The target was a YCII-related domain-containing protein from Pseudomonadota, possibly a single domain of a longer chain. Its binding site combined a helical surface with a neighbouring strand and loops.

Target sequence: MKFYLCKYIPPRADFLASMTGDEREWMRQHGAFLDELLDRGLIVAHGPVMDPGGGYGLSLYRIADDQDIQAITSQDPIVRNGAGHYEHHPMLHLSVHG

The starting design was a helical minibinder of 91 residues: SRLRERLVDAFNEVAEELKEKYPGDEDLYVYINYLVGMYNAVVTGDYKLIKKMYKNMLPEDYKALKPFFEKLHKKLLKVFEEYEEEEEEEQ

Predicted structure:
């Protein structure tokens, strides 16, 4: 198994306060994408992080050694539509409850 | 800091109420992100952004979120007010 801390970075600092109708729908699809990964066990947690720079989305991955993190996150509808990007940070270990 | 911790506590209280009202709603993730947007705008004092947010939301989203936005805004302002009073008393 390998582990990643992934950050979804919005396209602009005021994104969450200024989403267009299309961006709002892509945000809905982004949430559904993450919920599907959670249901499949590819991520163990996800959620928005508050920070003064406009925030970002956190997701913690636990994937098989033969899986490609960039191939997974590039499928996120909000990224596919050009509204933001991902950072992928390898983690040495991930401890979870249970 | 104590200020940041109190602000986050206020956000979490409102966010839990929002989740309880719309459990399993397909739009819940969007609603939570709007709440984060309101938090950021209030904490930075960006009143133009707050006004822009209210003006640009879909009518259905505005209707769903207005009471939570109002509660969050009020709670955050109260935290700032109480913190400023504590600092003045320590001087």
């Amino acid at each position: 198994m390998k582990f990643y801390l992934c950050k979804y970075i919005p396209p602009r600092a005021d994104f969450l306060a200024s989403m267009t109708g299309d961006e709002r729908e892509w945000m809905r699809q982004h949430g559904a994408f993450l919920d599907e990964l959670l249901d499949r066990g590819l991520i163990v947690a996800h959620g928005p992080v508050m920070d003064p720079g406009g925030g970002y989305g956190l997701s913690l991955y636990r994937i098989a050694d033969d899986q490609d993190i960039q191939a997974i996150t590039s499928q996120d509808p909000i990224v596919r539509n050009g509204a933001g990007h991902y950072e992928h940070h390898p983690m040495l270990h991930l401890s979870v409850h249970g | 800091s104590r200020l940041r911790e109190r602000l986050v506590d206020a956000f979490n209280e409102v966010a839990e109420e929002l989740k309880e009202k719309y459990p399993g709603d397909e739009d819940l993730y969007v609603y939570i992100n709007y709440l984060v947007g309101m938090y950021n705008a209030v904490v930075t004092g960006d009143y133009k952004l707050i006004k822009k947010m209210y003006k640009n939301m879909l009518p259905e989203d505005y209707k769903a979120l207005k009471p939570f936005f109002e509660k969050l805004h009020k709670k955050l302002l109260k935290v700032f007010e109480e913190y400023e009073e504590e600092e003045e008393e320590e001087q």

The binder's second helix lay across the target's Leu16, Met27, Pro48 and Met50, while salt bridges reached the target's Arg24 and Asp14. Each round tested one swap on the best design so far. All structures and binding effects described here were computed, so however plausible they seem, none is a measurement.

The first round, N40M, replaced a helix 2 asparagine that only grazed the target's Asp51, Gly54 and Gly55. Computed binding stayed about level, and the swap was not kept. Methionine rested against the target's Gly54, but the binder's Leu49 lost contact with the target's Ala17, perhaps an even trade.

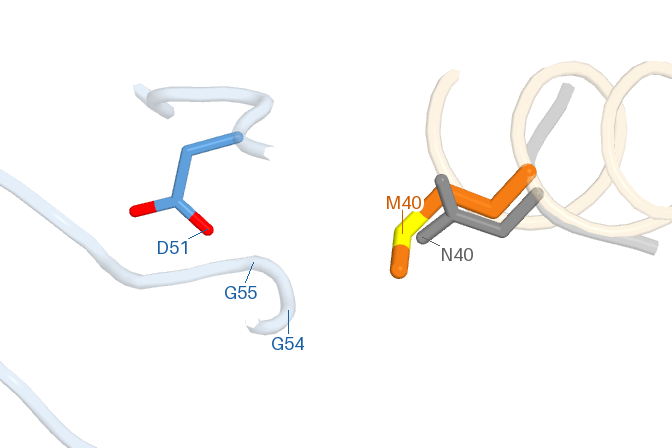
N40M, with the old side chain in gray, the new one in orange and the target's Asp51, Gly54 and Gly55 in blue. Each close-up shows one of several predicted models, with close polar atoms joined by dashes; only those that persist from model to model count as bonds in the text.

F68H changed a helix 4 phenylalanine that had no lasting contact with the target. The variant scored alongside the starting design and was set aside. Histidine also stayed off the interface, and a new salt bridge from the binder's Glu26 to the target's Arg28 brought no evident benefit.

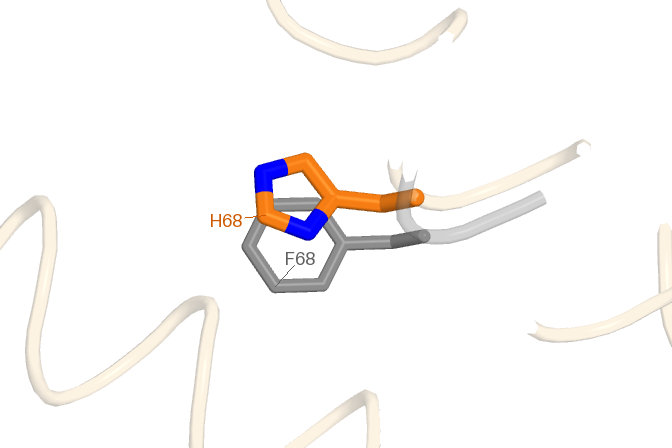
F68H, with no target residue near enough to draw.

N40Q returned to the asparagine beside the target's Asp51, Gly54 and Gly55. This swap was predicted to boost binding and was carried forward. Glutamine hydrogen-bonded to the backbone of the target's Ala13 and lay against its Met50. Elsewhere, the binder's Arg4 gained a salt bridge, while its Phe11 and Tyr34 lost some packing. Glutamine's extra methylene probably let the amide reach a backbone partner that asparagine could not.

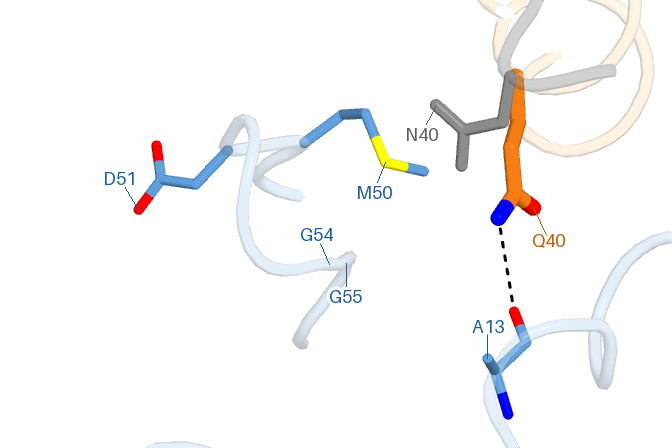
N40Q beside the target's Ala13, Met50, Asp51, Gly54 and Gly55.

In helix 4, P59E replaced a proline that made no stable target contact. Computed binding went down, so proline stayed. Glutamate found no partner either, and the binder's Arg4 and Gln40 lost their respective salt bridge to the target's Asp51 and packing against its Met50. Proline's rigidity may have helped position the helix, though the local contacts offered no explanation.

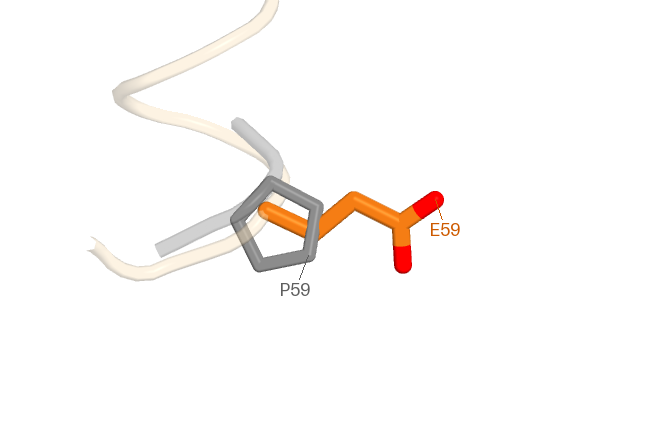
P59E, with no target residue in drawing range.

R4M altered the helix 1 arginine, which formed a salt bridge with the target's Asp51 and a hydrogen bond to the backbone of its Met50. Predicted binding hardly moved, and arginine was retained. Methionine kept neither interaction, suggesting that they had been worth little, as is common for polar contacts competing with water.

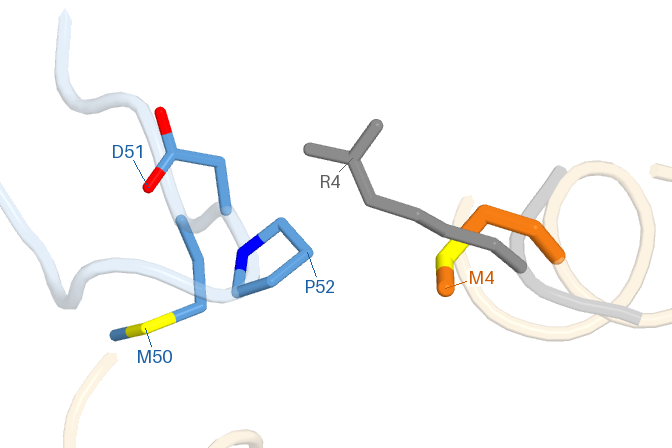
R4M near the target's Met50, Asp51 and Pro52.

Y22K exchanged a loop tyrosine that did not engage the target. The variant scored above the best design so far, and subsequent rounds built on Y22K/N40Q. Lysine made no steady contact itself, but the binder's Val8, Asp27 and Tyr29 gained packing against the target's Met50, Arg24 and Pro48, respectively. The binder's Arg4 lost its polar contacts, and its Gln40 left the target's Met50. The benefit was presumably indirect, perhaps a small change in how the helices sat.

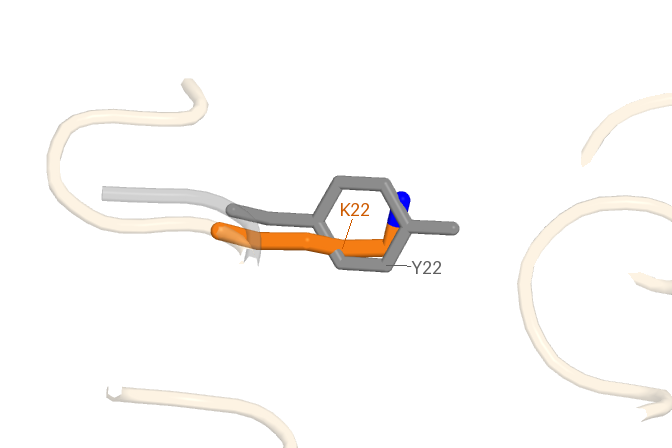
Y22K, with no target residue close enough to show.

V43A trimmed a helix 2 valine resting on the target's Pro52. Computed binding was essentially unchanged, and valine remained. Alanine still reached that proline, so the extra bulk seemed dispensable.

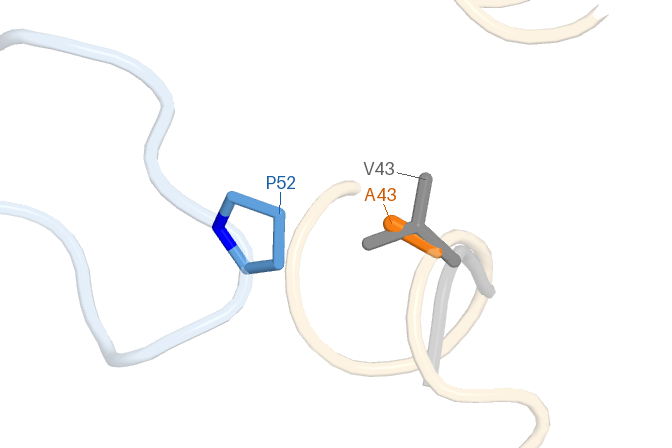
V43A next to the target's Pro52.

R4E reversed the charge of the helix 1 arginine, which by then only brushed the target's Pro52. It was predicted to diminish binding greatly and was dropped. Glutamate made no lasting contact, and the binder's Tyr29 and Asn33 came away from the target's Pro48. Since neutral methionine had been tolerated earlier, repulsion from the target's nearby Asp51 was a likelier cause than the loss of arginine.

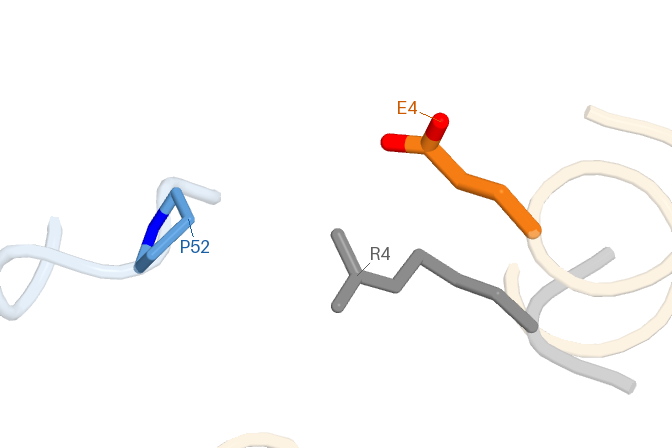
R4E and the target's Pro52.

M53V changed a helix 3 methionine that lay against the target's Ala17 and shared a backbone-to-backbone hydrogen bond with it. The variant scored about level and was not adopted. Valine preserved both interactions, consistent with a contact that depended little on side-chain length.

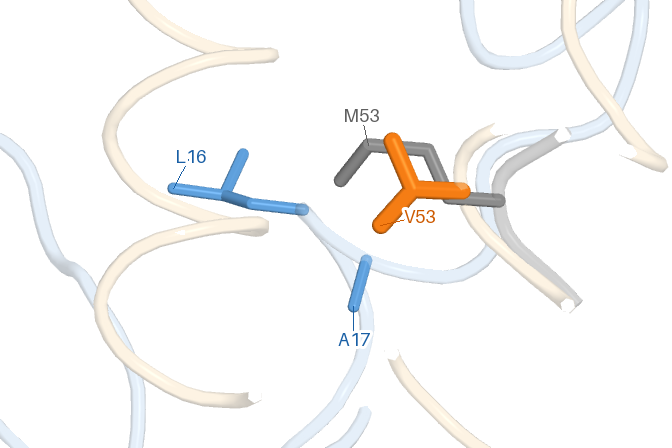
M53V beside the target's Leu16 and Ala17.

D61P replaced the helix 4 aspartate that formed a salt bridge with the target's Arg24. Computed binding went down sharply, and the swap was discarded. The binder could no longer be placed reliably on the target. Proline removed the charge and has no backbone amide hydrogen, so both the lost bridge and a disturbed helix could have contributed.

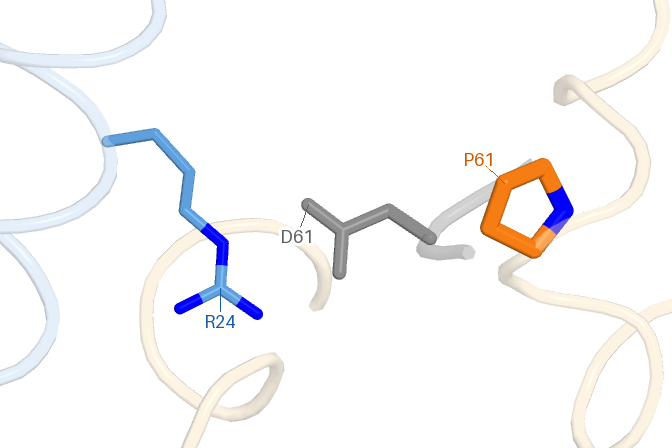
D61P laid onto the earlier design's pose, with the target's Arg24.

M53L revisited the helix 3 methionine contacting the target's Ala17. No appreciable change in binding was predicted, and methionine stayed. Leucine, like valine, kept the packing and backbone hydrogen bond, so several hydrophobic shapes apparently served.

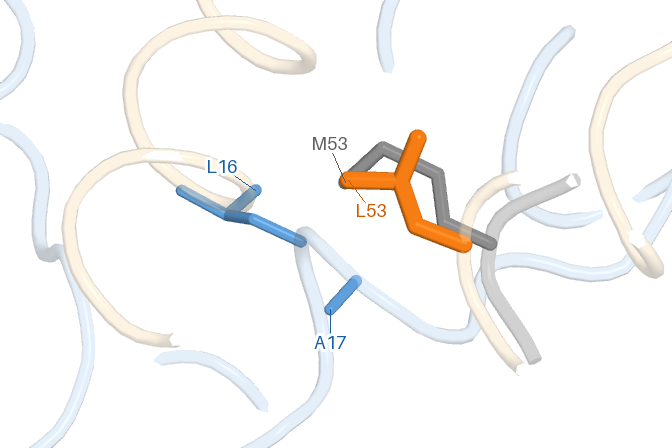
M53L with the target's Leu16 and Ala17.

In helix 2, D27K replaced an aspartate that leaned on the target's Arg24 and paired with its charge. The variant scored far below the best design so far and was rejected. Lysine held no target contact, and despite some gains elsewhere, helix 2 lost packing at the target's Pro48 and Pro52. A positive charge facing arginine probably turned attraction into repulsion.

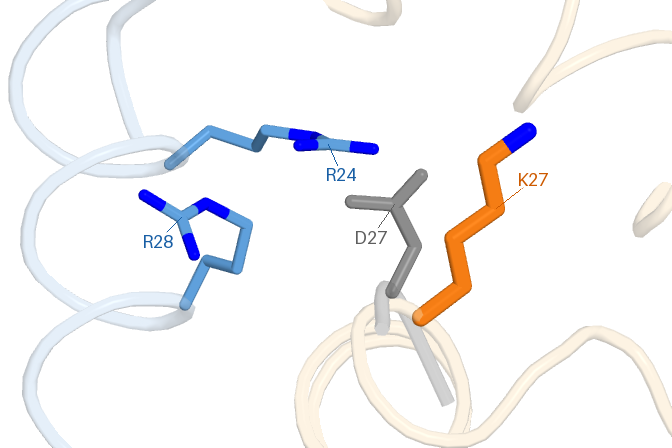
D27K near the target's Arg24 and Arg28.

Q40L exchanged the helix 2 glutamine, then hydrogen-bonded to the target's Ala13 backbone and touching its Gly54. The swap was predicted to diminish binding, so glutamine was kept. Leucine settled against the target's Pro52 and Gly54, but its side chain could not form the hydrogen bond. With methionine's earlier lack of benefit, this suggested that a well-placed amide mattered more than hydrophobic bulk.

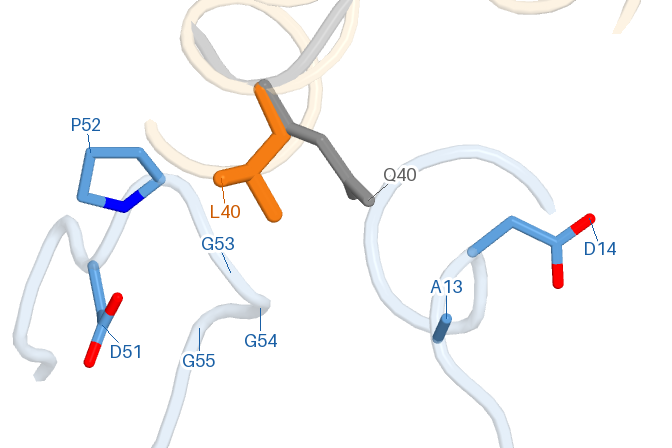
Q40L among the target's Ala13, Asp14 and loop residues Asp51 to Gly55.

Y29I replaced a helix 2 tyrosine spread across the target's Met27, His30, Gly31, His46 and Pro48. Computed binding went down, and the swap was left behind. Of those target residues, isoleucine reached only Gly31. A short, branched side chain apparently could not span the target's helix and strand as the aromatic ring had.

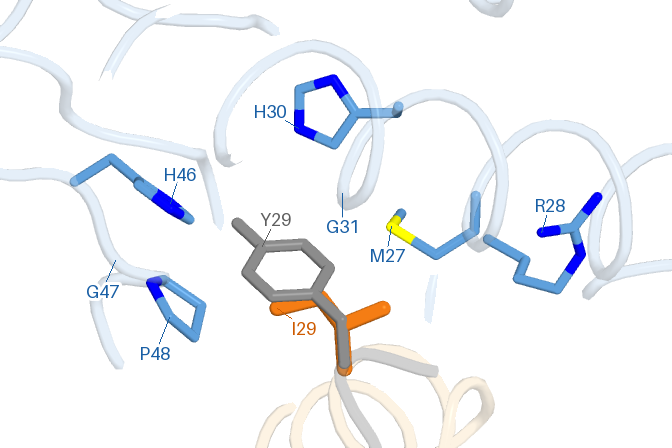
Y29I with target residues including Met27, His30, Gly31, His46 and Pro48.

D27Y went back to the helix 2 aspartate paired with the target's Arg24. This variant scored below the best design so far and was not kept. Tyrosine only skimmed the arginine, and the binder's Tyr29 lost the target's His46 and Pro48. The penalty was milder than with lysine, plausibly because tyrosine removed the attraction without adding repulsion.

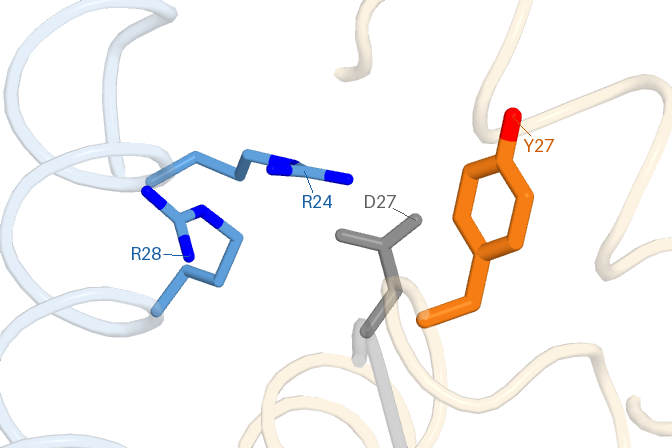
D27Y beside the target's Arg24 and Arg28.

D61E lengthened the helix 4 aspartate, the other salt-bridge partner of the target's Arg24, by one methylene. It was predicted to diminish binding severely, and aspartate remained. No trustworthy bound arrangement emerged, so contacts could not explain the loss. Because the charge was unchanged, aspartate's exact reach or its influence on the local backbone may have mattered.

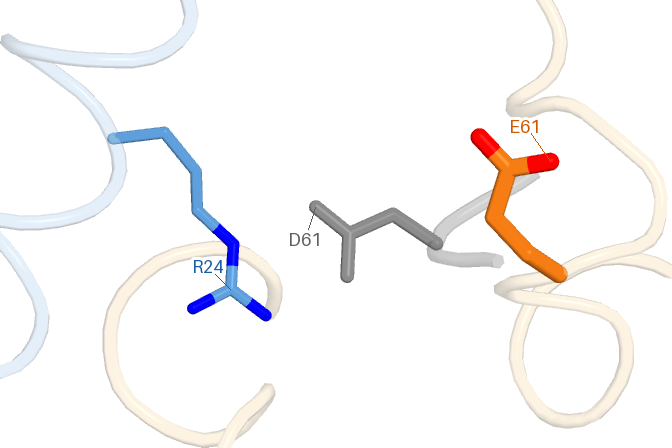
D61E superimposed on the earlier design's pose, beside the target's Arg24.

V30E changed a helix 2 valine nestled among the target's Arg24, Met27 and Arg28. Computed binding went down steeply, and the swap was dropped. The binder's placement became uncertain. Although two arginines were nearby, valine had probably occupied a snug nonpolar patch formed by their carbon chains and the methionine, where burying a charge would be costly.

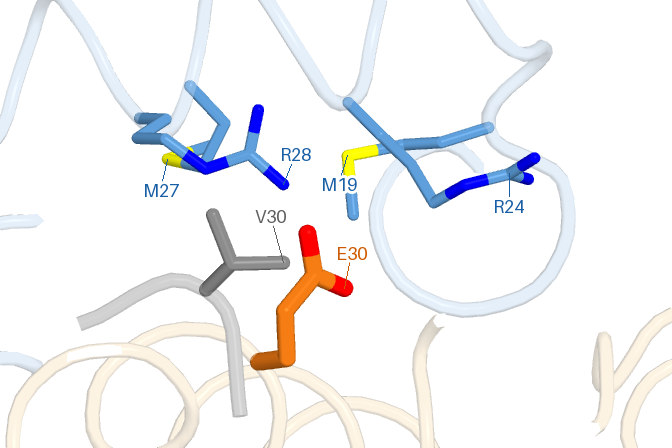
V30E among the target's Met19, Arg24, Met27 and Arg28.

V30Q put a neutral amide in place of the same valine, between the target's Arg24, Met27 and Arg28. The variant scored far below the best design so far, so valine stayed. Again the complex could not be modelled with confidence. Charge alone therefore seemed insufficient to explain the glutamate result, and the length or polarity common to both side chains was the likelier problem.

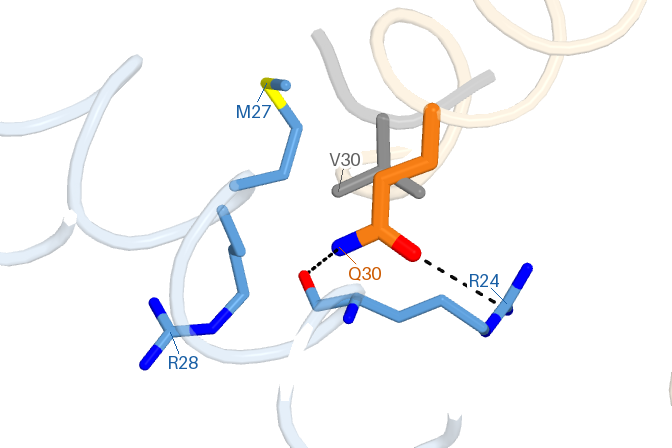
V30Q with the target's Arg24, Met27 and Arg28.

I32Q replaced a helix 2 isoleucine lying against the target's Pro48. Computed binding held roughly steady, and the swap was not adopted. Glutamine made only glancing contact with the proline, suggesting that this position contributed little, although new packing by the binder's Phe11 and Tyr39 may have compensated.

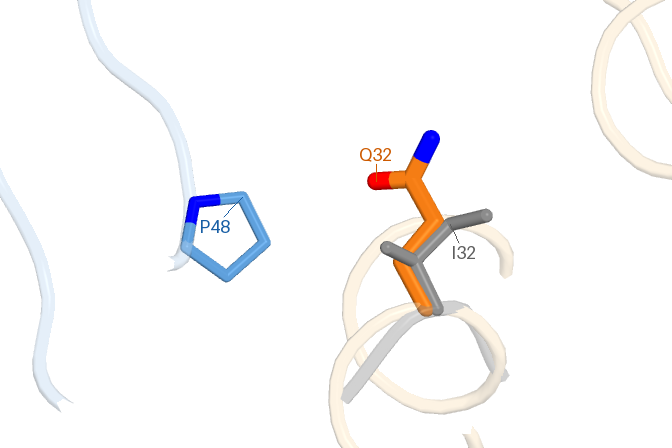
I32Q next to the target's Pro48.

The best design overall was Y22K/N40Q, which scored far above the start in predicted binding: SRLRERLVDAFNEVAEELKEKKPGDEDLYVYINYLVGMYQAVVTGDYKLIKKMYKNMLPEDYKALKPFFEKLHKKLLKVFEEYEEEEEEEQ

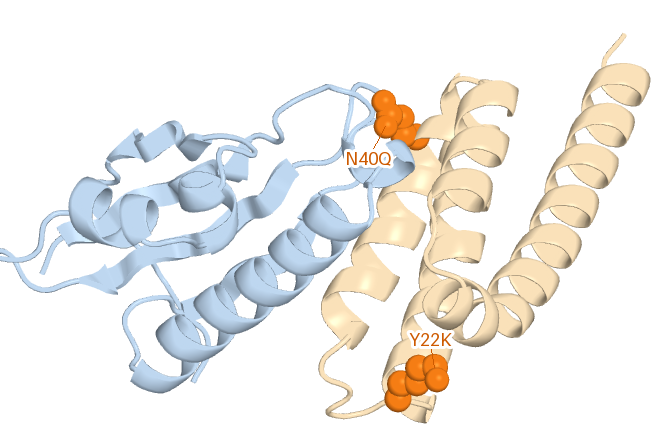
The whole final complex, with the target pale blue, the binder pale orange and the side chains changed by Y22K/N40Q as orange spheres.

Taken together, the predictions favored a binder whose second helix carried the interface: a broad aromatic side chain at position 29, a compact hydrophobic one at 30, and glutamine at 40 to reach the backbone of the target's Ala13. They also favored aspartates at binder positions 27 and 61 facing the target's Arg24, and lysine over tyrosine at loop position 22. The binder's Asn33, Val36 and Tyr39, and its Lys52 bridge to the target's Asp14, belonged to the modelled interface but were never varied. Binder positions 32, 43, 53 and 68 tolerated the swaps tried. The predictions argued against glutamate at binder positions 4 or 59, losing the acid at 27 or the ring at 29, long polar side chains at 30, trading the amide at 40 for a hydrophobic group, and replacing the aspartate at 61, even with glutamate.